# Side-chain replacements in a minibinder against a bacterial nucleotidyltransferase domain

The target was a bacterial protein containing a polymerase beta nucleotidyltransferase domain. Its site comprised a long helical face near the C-terminus, bearing aromatic and charged side chains, and a neighbouring patch of loops and strands. The 93-residue minibinder met it through its second and fourth helices and a loop. All structures and binding effects were computed rather than measured, and may be mistaken.

Target sequence: MQQALTDIAKKHGIVLALKFGSSVTGQVHPGSDVDLAILLDRSHVTLHEHGELLQSLQPLFPDRELDLALINHADPLFLKKITDTCELLYGPPERLQALKLYAFKRYQDHRRFFEMEQEFAKRFLATARANR

Starting binder: SDEVKEKLDRIAEKAKEKFGIEFTEEMKKILERLAKLIAKETGKVDADKVLDKVEKKLDEVEPEEDPEFGPVPGFIDYLLEALDEVAAELLNN

This is the structural model for those sequences.
């Protein structure tokens, strides 16, 4: 698996390959999907390129359906899900750590948008009325 | 008003260009309400002018970029700082 994955990664420009979700947490049934998250060295991938990547990776999981997600396109909530539950299959551990920090920062930004209005308004009104 | 919507759209475009952030309609509504609050409580300029000042503050920011992973994290902090500075300027003048 490791050498085959390295060859596939070089062919397709894979920077990180992560296994995540139920396949990592031990909630696996026969025939269950394998969730695989891929960070590519580029952000745009055609449908054909996506299909070629899946075709290359599927043989590494012969008894299970491979569900392929691209990290380059993940929204903040999905990215956090991936990084919270992942097992590193390919790539430098330090790159995974950088991705985890990035995911946390993006998640905090997402959450803070819903809180910023109330926090700013409270702070501003207190200041504005004290100056009167 | 049409002027407030125009300024919200310009800020959204700047967020996309400079930070990689996709500004939602919900985010625009929040920013609109805050601009109107500042305008009302300071009584110095209308909400559209508050948004002009916020845009100018965002222009001055040099964000950290991480093109490998996508949008720049921390946009909320830049936006809050811009709002704080504009509010402080209008309260002091």
């Amino acid at each position: 698996m490791q050498q085959a994955l390295t060859d596939i990664a070089k062919k397709h420009g894979i920077v990180l390959a992560l296994k995540f979700g139920s396949s990592v947490t031990g909630q696996v049934h026969p025939g269950s999907d394998v969730d695989l998250a891929i960070l590519l060295d580029r952000s745009h991938v055609t449908l054909h390129e996506h299909g070629e990547l899946l075709q290359s990776l599927q043989p590494l999981f012969p008894d299970r359906e491979l569900d392929l997600a691209l990290i380059n396109h993940a929204d903040p909530l999905f990215l956090k899900k991936i990084t919270d539950t992942c097992e590193l299959l390919y790539g430098p551990p330090e790159r995974l750590q950088a991705l985890k920090l990035y995911a946390f920062k993006r998640y905090q930004d997402h959450r803070r948008f819903f809180e910023m209005e109330q926090e700013f308004a409270k702070r501003f009104l207190a200041t504005a009325r004290a100056n009167r | 008003s049409d002027e407030v919507k125009e300024k919200l759209d310009r800020i959204a475009e700047k967020a996309k260009e400079k930070f990689g952030i996709e500004f939602t309609e919900e985010m625009k509504k929040i920013l609109e309400r805050l601009a109107k609050l500042i305008a009302k409580e300071t009584g110095k300029v209308d909400a559209d002018k508050v948004l002009d000042k916020v845009e100018k503050k965002l222009d001055e920011v040099e964000p950290e970029e991480d093109p490998e992973f996508g949008p720049v994290p921390g946009f909320i902090d830049y936006l809050l700082e811009a709002l704080d500075e504009v509010a402080a300027e209008l309260l002091n003048n």

Each variant was built from the running best, initially the starting design, and compared with it. Replacements came in groups, so no outcome could be assigned to one alone. Residues belong to the binder unless labelled as the target's.

## The loop and the flanking helices

P73R/I76W altered a loop proline resting on target K105 and an isoleucine, early in helix 4, packed against target D109, R112 and F113. Swapped into the running best, the pair impaired predicted binding. R73 found no lasting partner, W76 leaned toward target H110, and F75 lost its hold on target D109 and F113. The indole may have crowded its neighbour away.

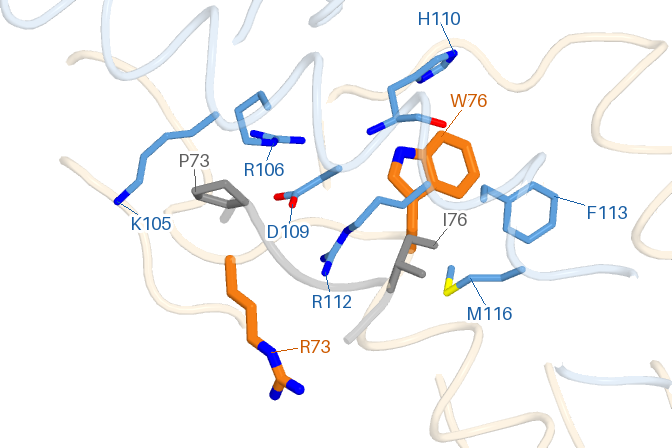
P73R/I76W near target K105, D109, H110 and F113, with old side chains in gray, new ones in orange and target residues in blue. Dashes in these pictures mark polar contacts in a single prediction; the text follows the consensus of the predictions, so the two can differ.

In E41A/P73G/G74F, the glutamate had paired with target R129 and R132, P73 had touched target K105, and the G74 backbone had bonded to target D109. Once these replacements were introduced, the modelled interaction weakened. A41 kept contact with target F124 but could form no salt bridges, and neither new loop residue held the target. The binder shifted, drawing F69 off target A98, L99 and Y102. Lost polar anchoring plausibly contributed.

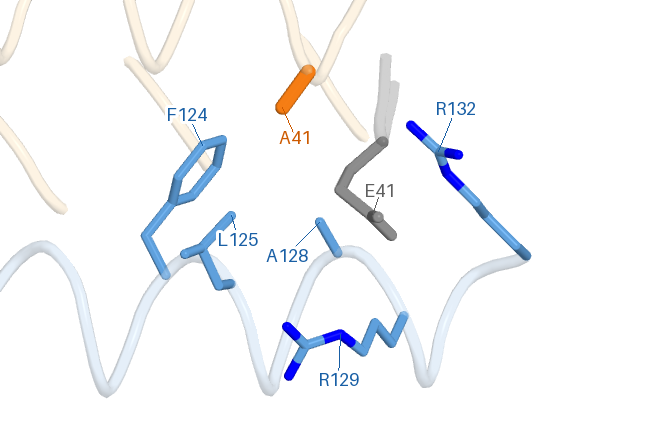
E41A beside target F124, L125, R129 and R132.

E26Q/E68D/I76F changed a glutamate grazing target F114, another paired with target R95, and the isoleucine against target F113. This sequence was predicted to bind more loosely. Q26 settled against target F114 and D68 retained the salt bridge, but F76 turned toward target H110 and F75 again left target F113, suggesting that rings at 75 and 76 competed for space.

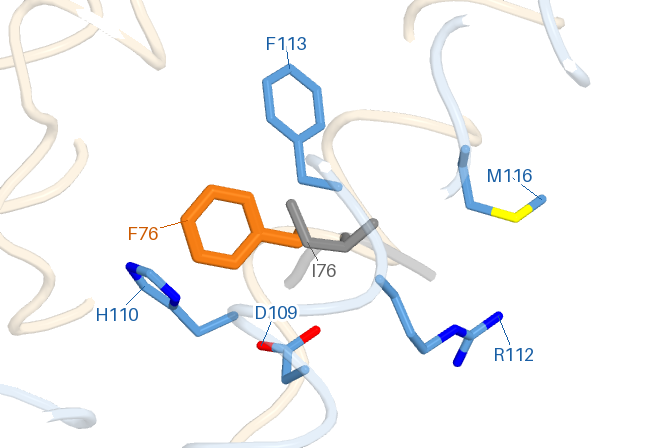
I76F among target D109, H110, R112 and F113.

R33Q/E41S replaced two charges on helix 2, which had paired with target E117 and with target R129 and R132, respectively. The change severely impaired predicted binding, and no reliable placement emerged. Neutralising both probably removed the electrostatic anchors on either side of this helix's hydrophobic stripe.

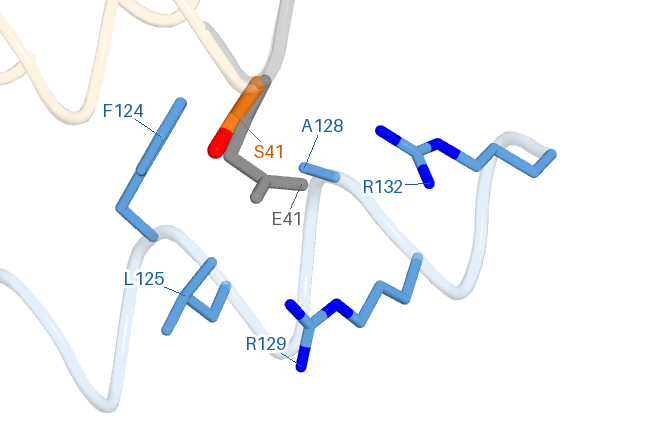
E41S laid onto the earlier design's pose, beside target F124, R129 and R132.

L37M/T42M/I76W involved a leucine against target A121, F124 and L125, a threonine on target F124, and I76 once more. With these in place, the computed interaction weakened. M37 additionally reached target F120, and W76 hydrogen-bonded to target D109 and touched target M116. However, F75, L79 and L91 each lost packing, so the larger side chains seemed to gain contacts at their neighbours' expense.

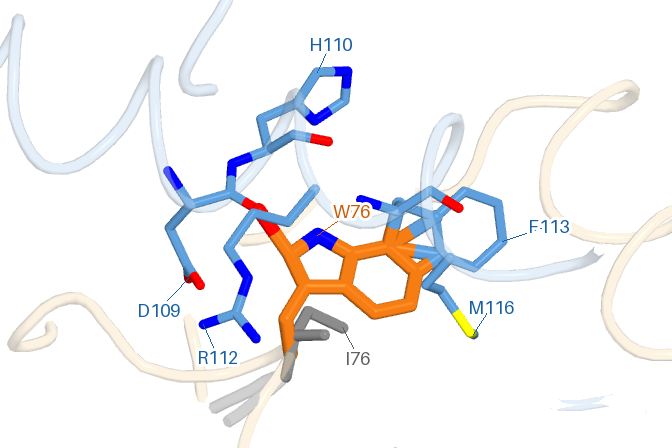
I76W among target D109, R112, F113 and M116.

## The charged borders and the loop

R33Y/P71V/D84F replaced the partners of target E117, Y102 and R123, in that order. The resulting sequence was expected to bind more loosely, and its position on the target was uncertain. Neither aromatic ring could reproduce a salt bridge, a likely cost.

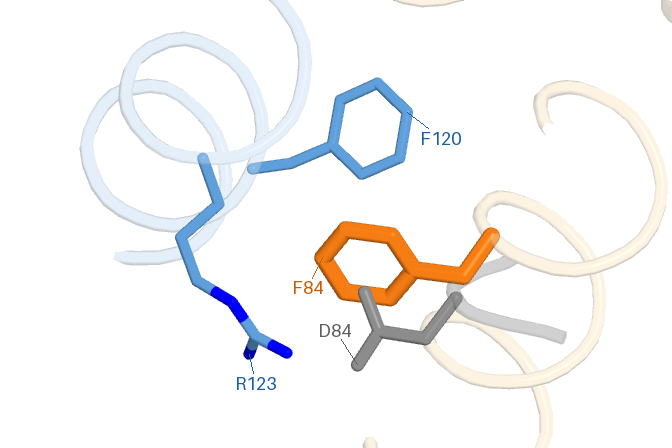
D84F beside target F120 and R123.

In M27L/P71W/D84E, the methionine had lain on target F113, the proline backbone had bonded to target Y102, and the aspartate had met target F120 and R123. Swapped in together, they reduced predicted binding. L27 and E84 preserved their predecessors' contacts. W71 traded the hydrogen bond for packing on target Y102 and R106, while P73 and F75 lost contacts, pointing to a disturbed loop.

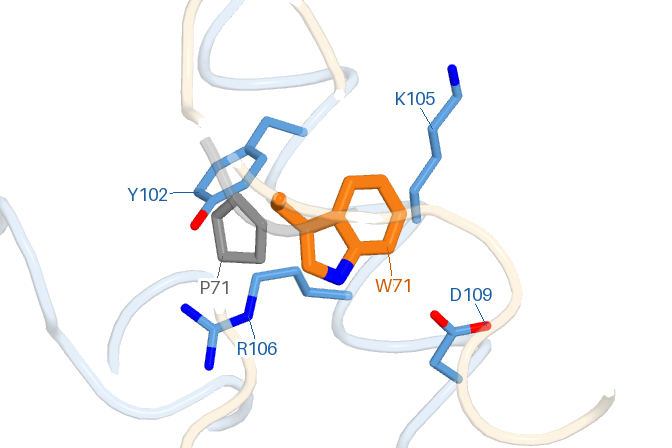
P71W near target Y102, K105, R106 and D109, with the old binder laid onto the new pose.

F23P/P73E changed two loop residues that had rested on target F113 and K105, respectively. Once it was introduced, the predicted interaction strengthened, and this variant became the running best. P23 made no persistent contact, but E73 formed a salt bridge with target R112. The binder shifted, bringing V72 onto target D109 and F113 and E26 onto target H110, while F69 left target A98, L99 and Y102. An acid plausibly suited this basic neighbourhood better than the earlier arginine or glycine, although the new proline may also have mattered.

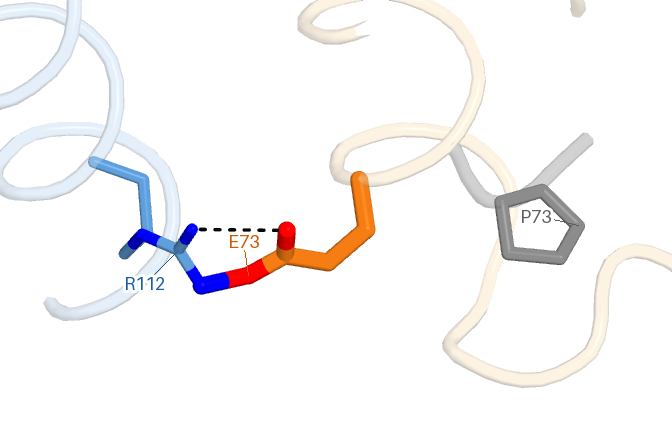
P73E beside target R112, with the old binder laid onto the new pose.

R33K/I76F/D84L altered the salt-bridge partners of target E117 and R123, along with the isoleucine now against target R112, F113 and M116. This sequence was predicted to bind far more loosely and could not be placed with confidence. Lysine conserved the charge at 33, but leucine removed it at 84, and a ring at 76 may again have caused crowding.

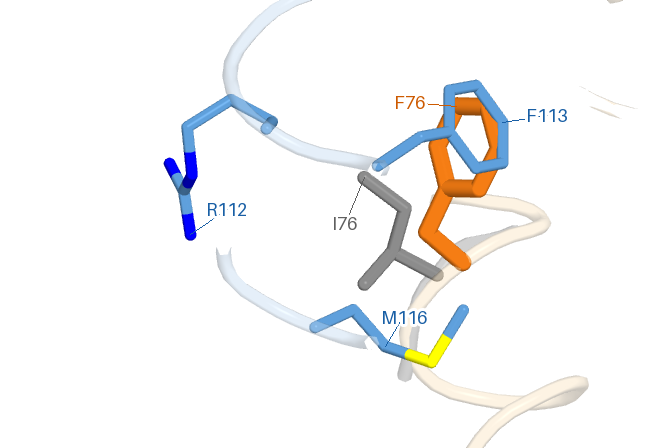
I76F laid onto the earlier design's pose, near target R112, F113 and M116.

## The central helical face and its margins

L37Q/V72E/E73Q replaced a leucine on target A121 and F124, a valine on target D109 and F113, and the glutamate paired with target R112. The change sharply impaired modelled binding, leaving no dependable arrangement. Glutamine probably suited the nonpolar surface poorly, while moving the acid from 73 to 72 risked repulsion from target D109.

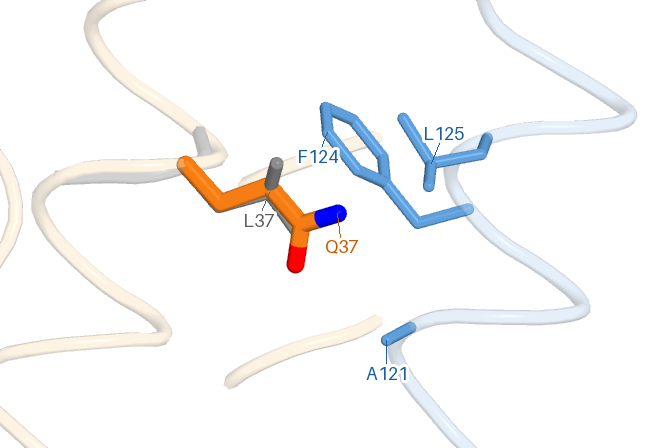
L37Q laid onto the earlier design's pose, near target A121, F124 and L125.

In E22D/I38E/F75L, the glutamate had only brushed target R106, the isoleucine had packed on target F120 and F124, and the phenylalanine on target F113. With these replacements, the predicted interaction weakened greatly and no convincing complex formed. The cost of burying a carboxylate against two aromatic rings was the likeliest explanation.

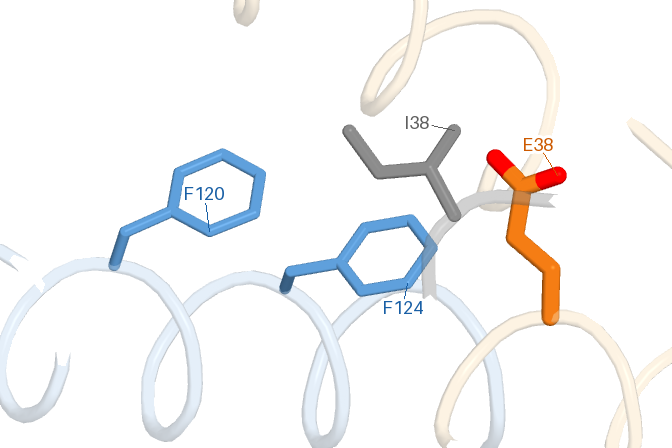
I38E laid onto the earlier design's pose, beside target F120 and F124.

E68Q/I76T/D84E changed a glutamate that no longer had a stable partner, the isoleucine on target R112, F113 and M116, and the aspartate paired with target R123. This sequence was predicted to bind more tightly and became the running best. In a shifted pose, Q68 packed on target L39 and D41 and hydrogen-bonded to target H73 and R95. T76 kept the isoleucine's packing and added hydrogen bonds to both the side chain and backbone of target D109. E84 retained its salt bridge, and the F19 backbone reached target R106, although V72 lost its packing. Threonine appeared to supply a useful hydroxyl without the bulk of a ring.

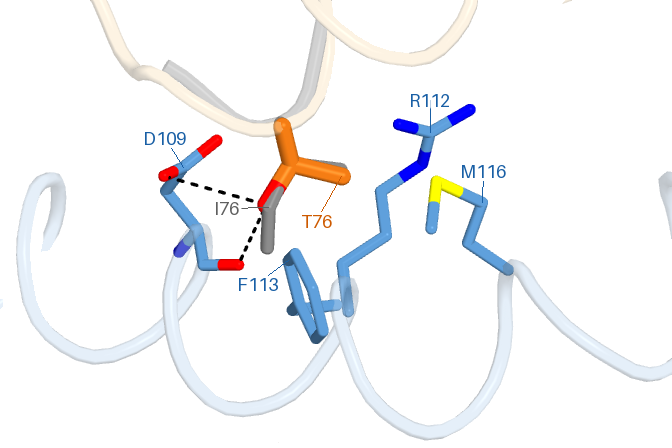
I76T among target D109, R112, F113 and M116, with the old binder laid onto the new pose.

E41V/L79I/E84I replaced the acids paired with target R132 and R123 and a leucine on target F113 and M116. Swapped into the running best, it lowered predicted affinity. I79 kept the leucine's contacts, and V41 and I84 both touched target F124, but both salt bridges disappeared and L37 and I38 slipped off that ring. Nonpolar contact apparently did not repay the lost charge pairing.

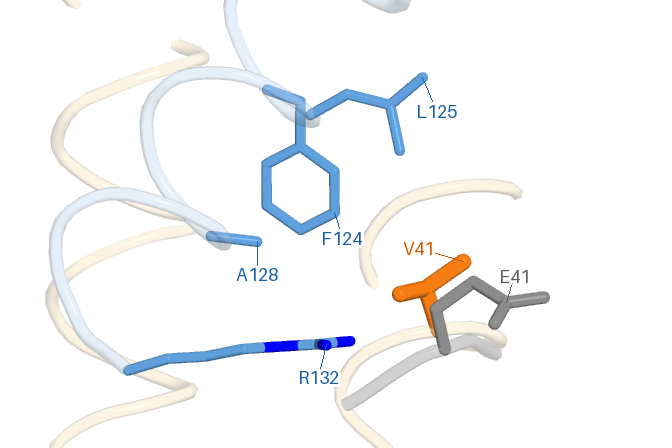
E41V beside target F124, L125 and R132.

T42H/T76Y/N92M altered the threonine on target F124, the threonine bonded to target D109, and an asparagine with no regular contact. Once they were introduced, the computed interaction weakened markedly. Neither H42 nor M92 engaged the target. Y76 kept its backbone bond to target D109 but lost the side-chain bonds and lay toward target H110 and F114. F19, P67 and Q68 also lost backbone bonds, suggesting that the misfit extended into the loop.

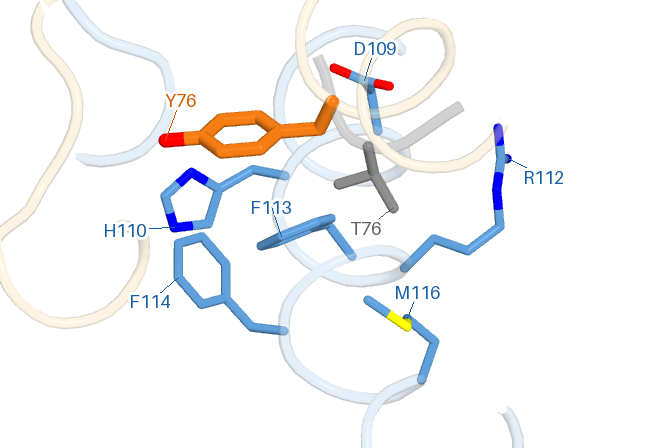
T76Y among target D109, H110, F113 and F114.

M27Q/I30F/L37M changed three helix 2 residues, the first two packed on target F113 and F114 and the third on target A121, F124 and L125. This sequence was expected to bind much more loosely, and its placement was unresolved. Added polarity at 27 and bulk at 30 may have spoiled a close hydrophobic fit.

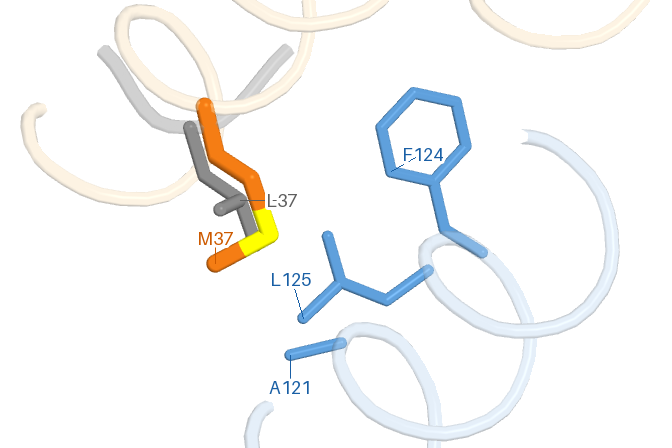
L37M laid onto the earlier design's pose, near target A121, F124 and L125.

In E65I/D77E/E85D, E65 had skimmed target H73, D77 had paired with target R112 while lying close to the like-charged target D109, and E85 had lacked a consistent partner. The change boosted predicted binding, and the variant became the running best. I65 and D85 remained peripheral. E77 gave up the salt bridge but escaped the close like-charge contact and bonded to target D109 through its backbone. The D66 backbone also bonded to target H73, and M27 reached target H110. Relief of repulsion was a plausible cause.

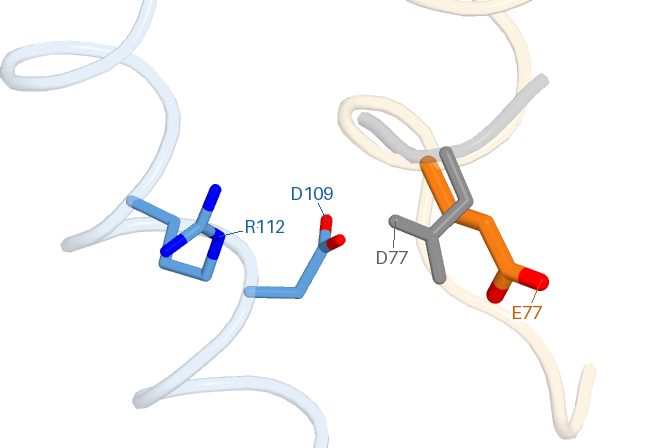
D77E beside target D109 and R112.

## The interface as a whole

The best design overall carried F23P/E65I/E68Q/P73E/I76T/D77E/D84E/E85D. It was predicted to bind far better than the starting design, with a confidently modelled interface.

Final binder: SDEVKEKLDRIAEKAKEKFGIEPTEEMKKILERLAKLIAKETGKVDADKVLDKVEKKLDEVEPEIDPQFGPVEGFTEYLLEALEDVAAELLNN

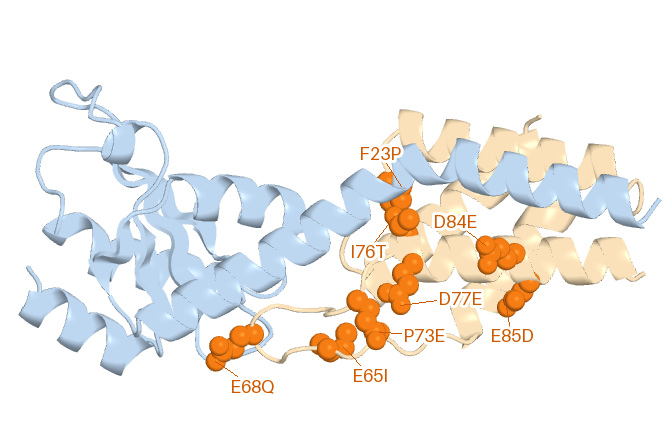
The final complex, with the target in pale blue, the binder in pale orange and side chains that differ from the start as orange spheres.

The predictions favored a hydrophobic stripe over target F113, F114, M116, F120 and F124, supplied mainly by M27, I30, L34, L37 and I38 on helix 2 and F75, L79, L80, L83 and L91 on helix 4. Along its borders they favored complementary charges: arginine at 33 for target E117, glutamate at 41 for target R132, and an acid at 84 for target R123.

At the start of helix 4, they favored backbone hydrogen bonds from positions 75 to 77 to target D109, a small hydroxyl-bearing residue at 76, and glutamate over aspartate at 77. In the loop, the preferred arrangement had glutamine at 68 by target H73 and R95, phenylalanine at 69 on target L39, A98, L99 and Y102, and proline at 71 bonding through its backbone to target Y102 and R106. With the caution that no replacement was tested alone, the predictions argued against aromatic rings at 76, polar or charged residues within the stripe, and removal of the bordering charges.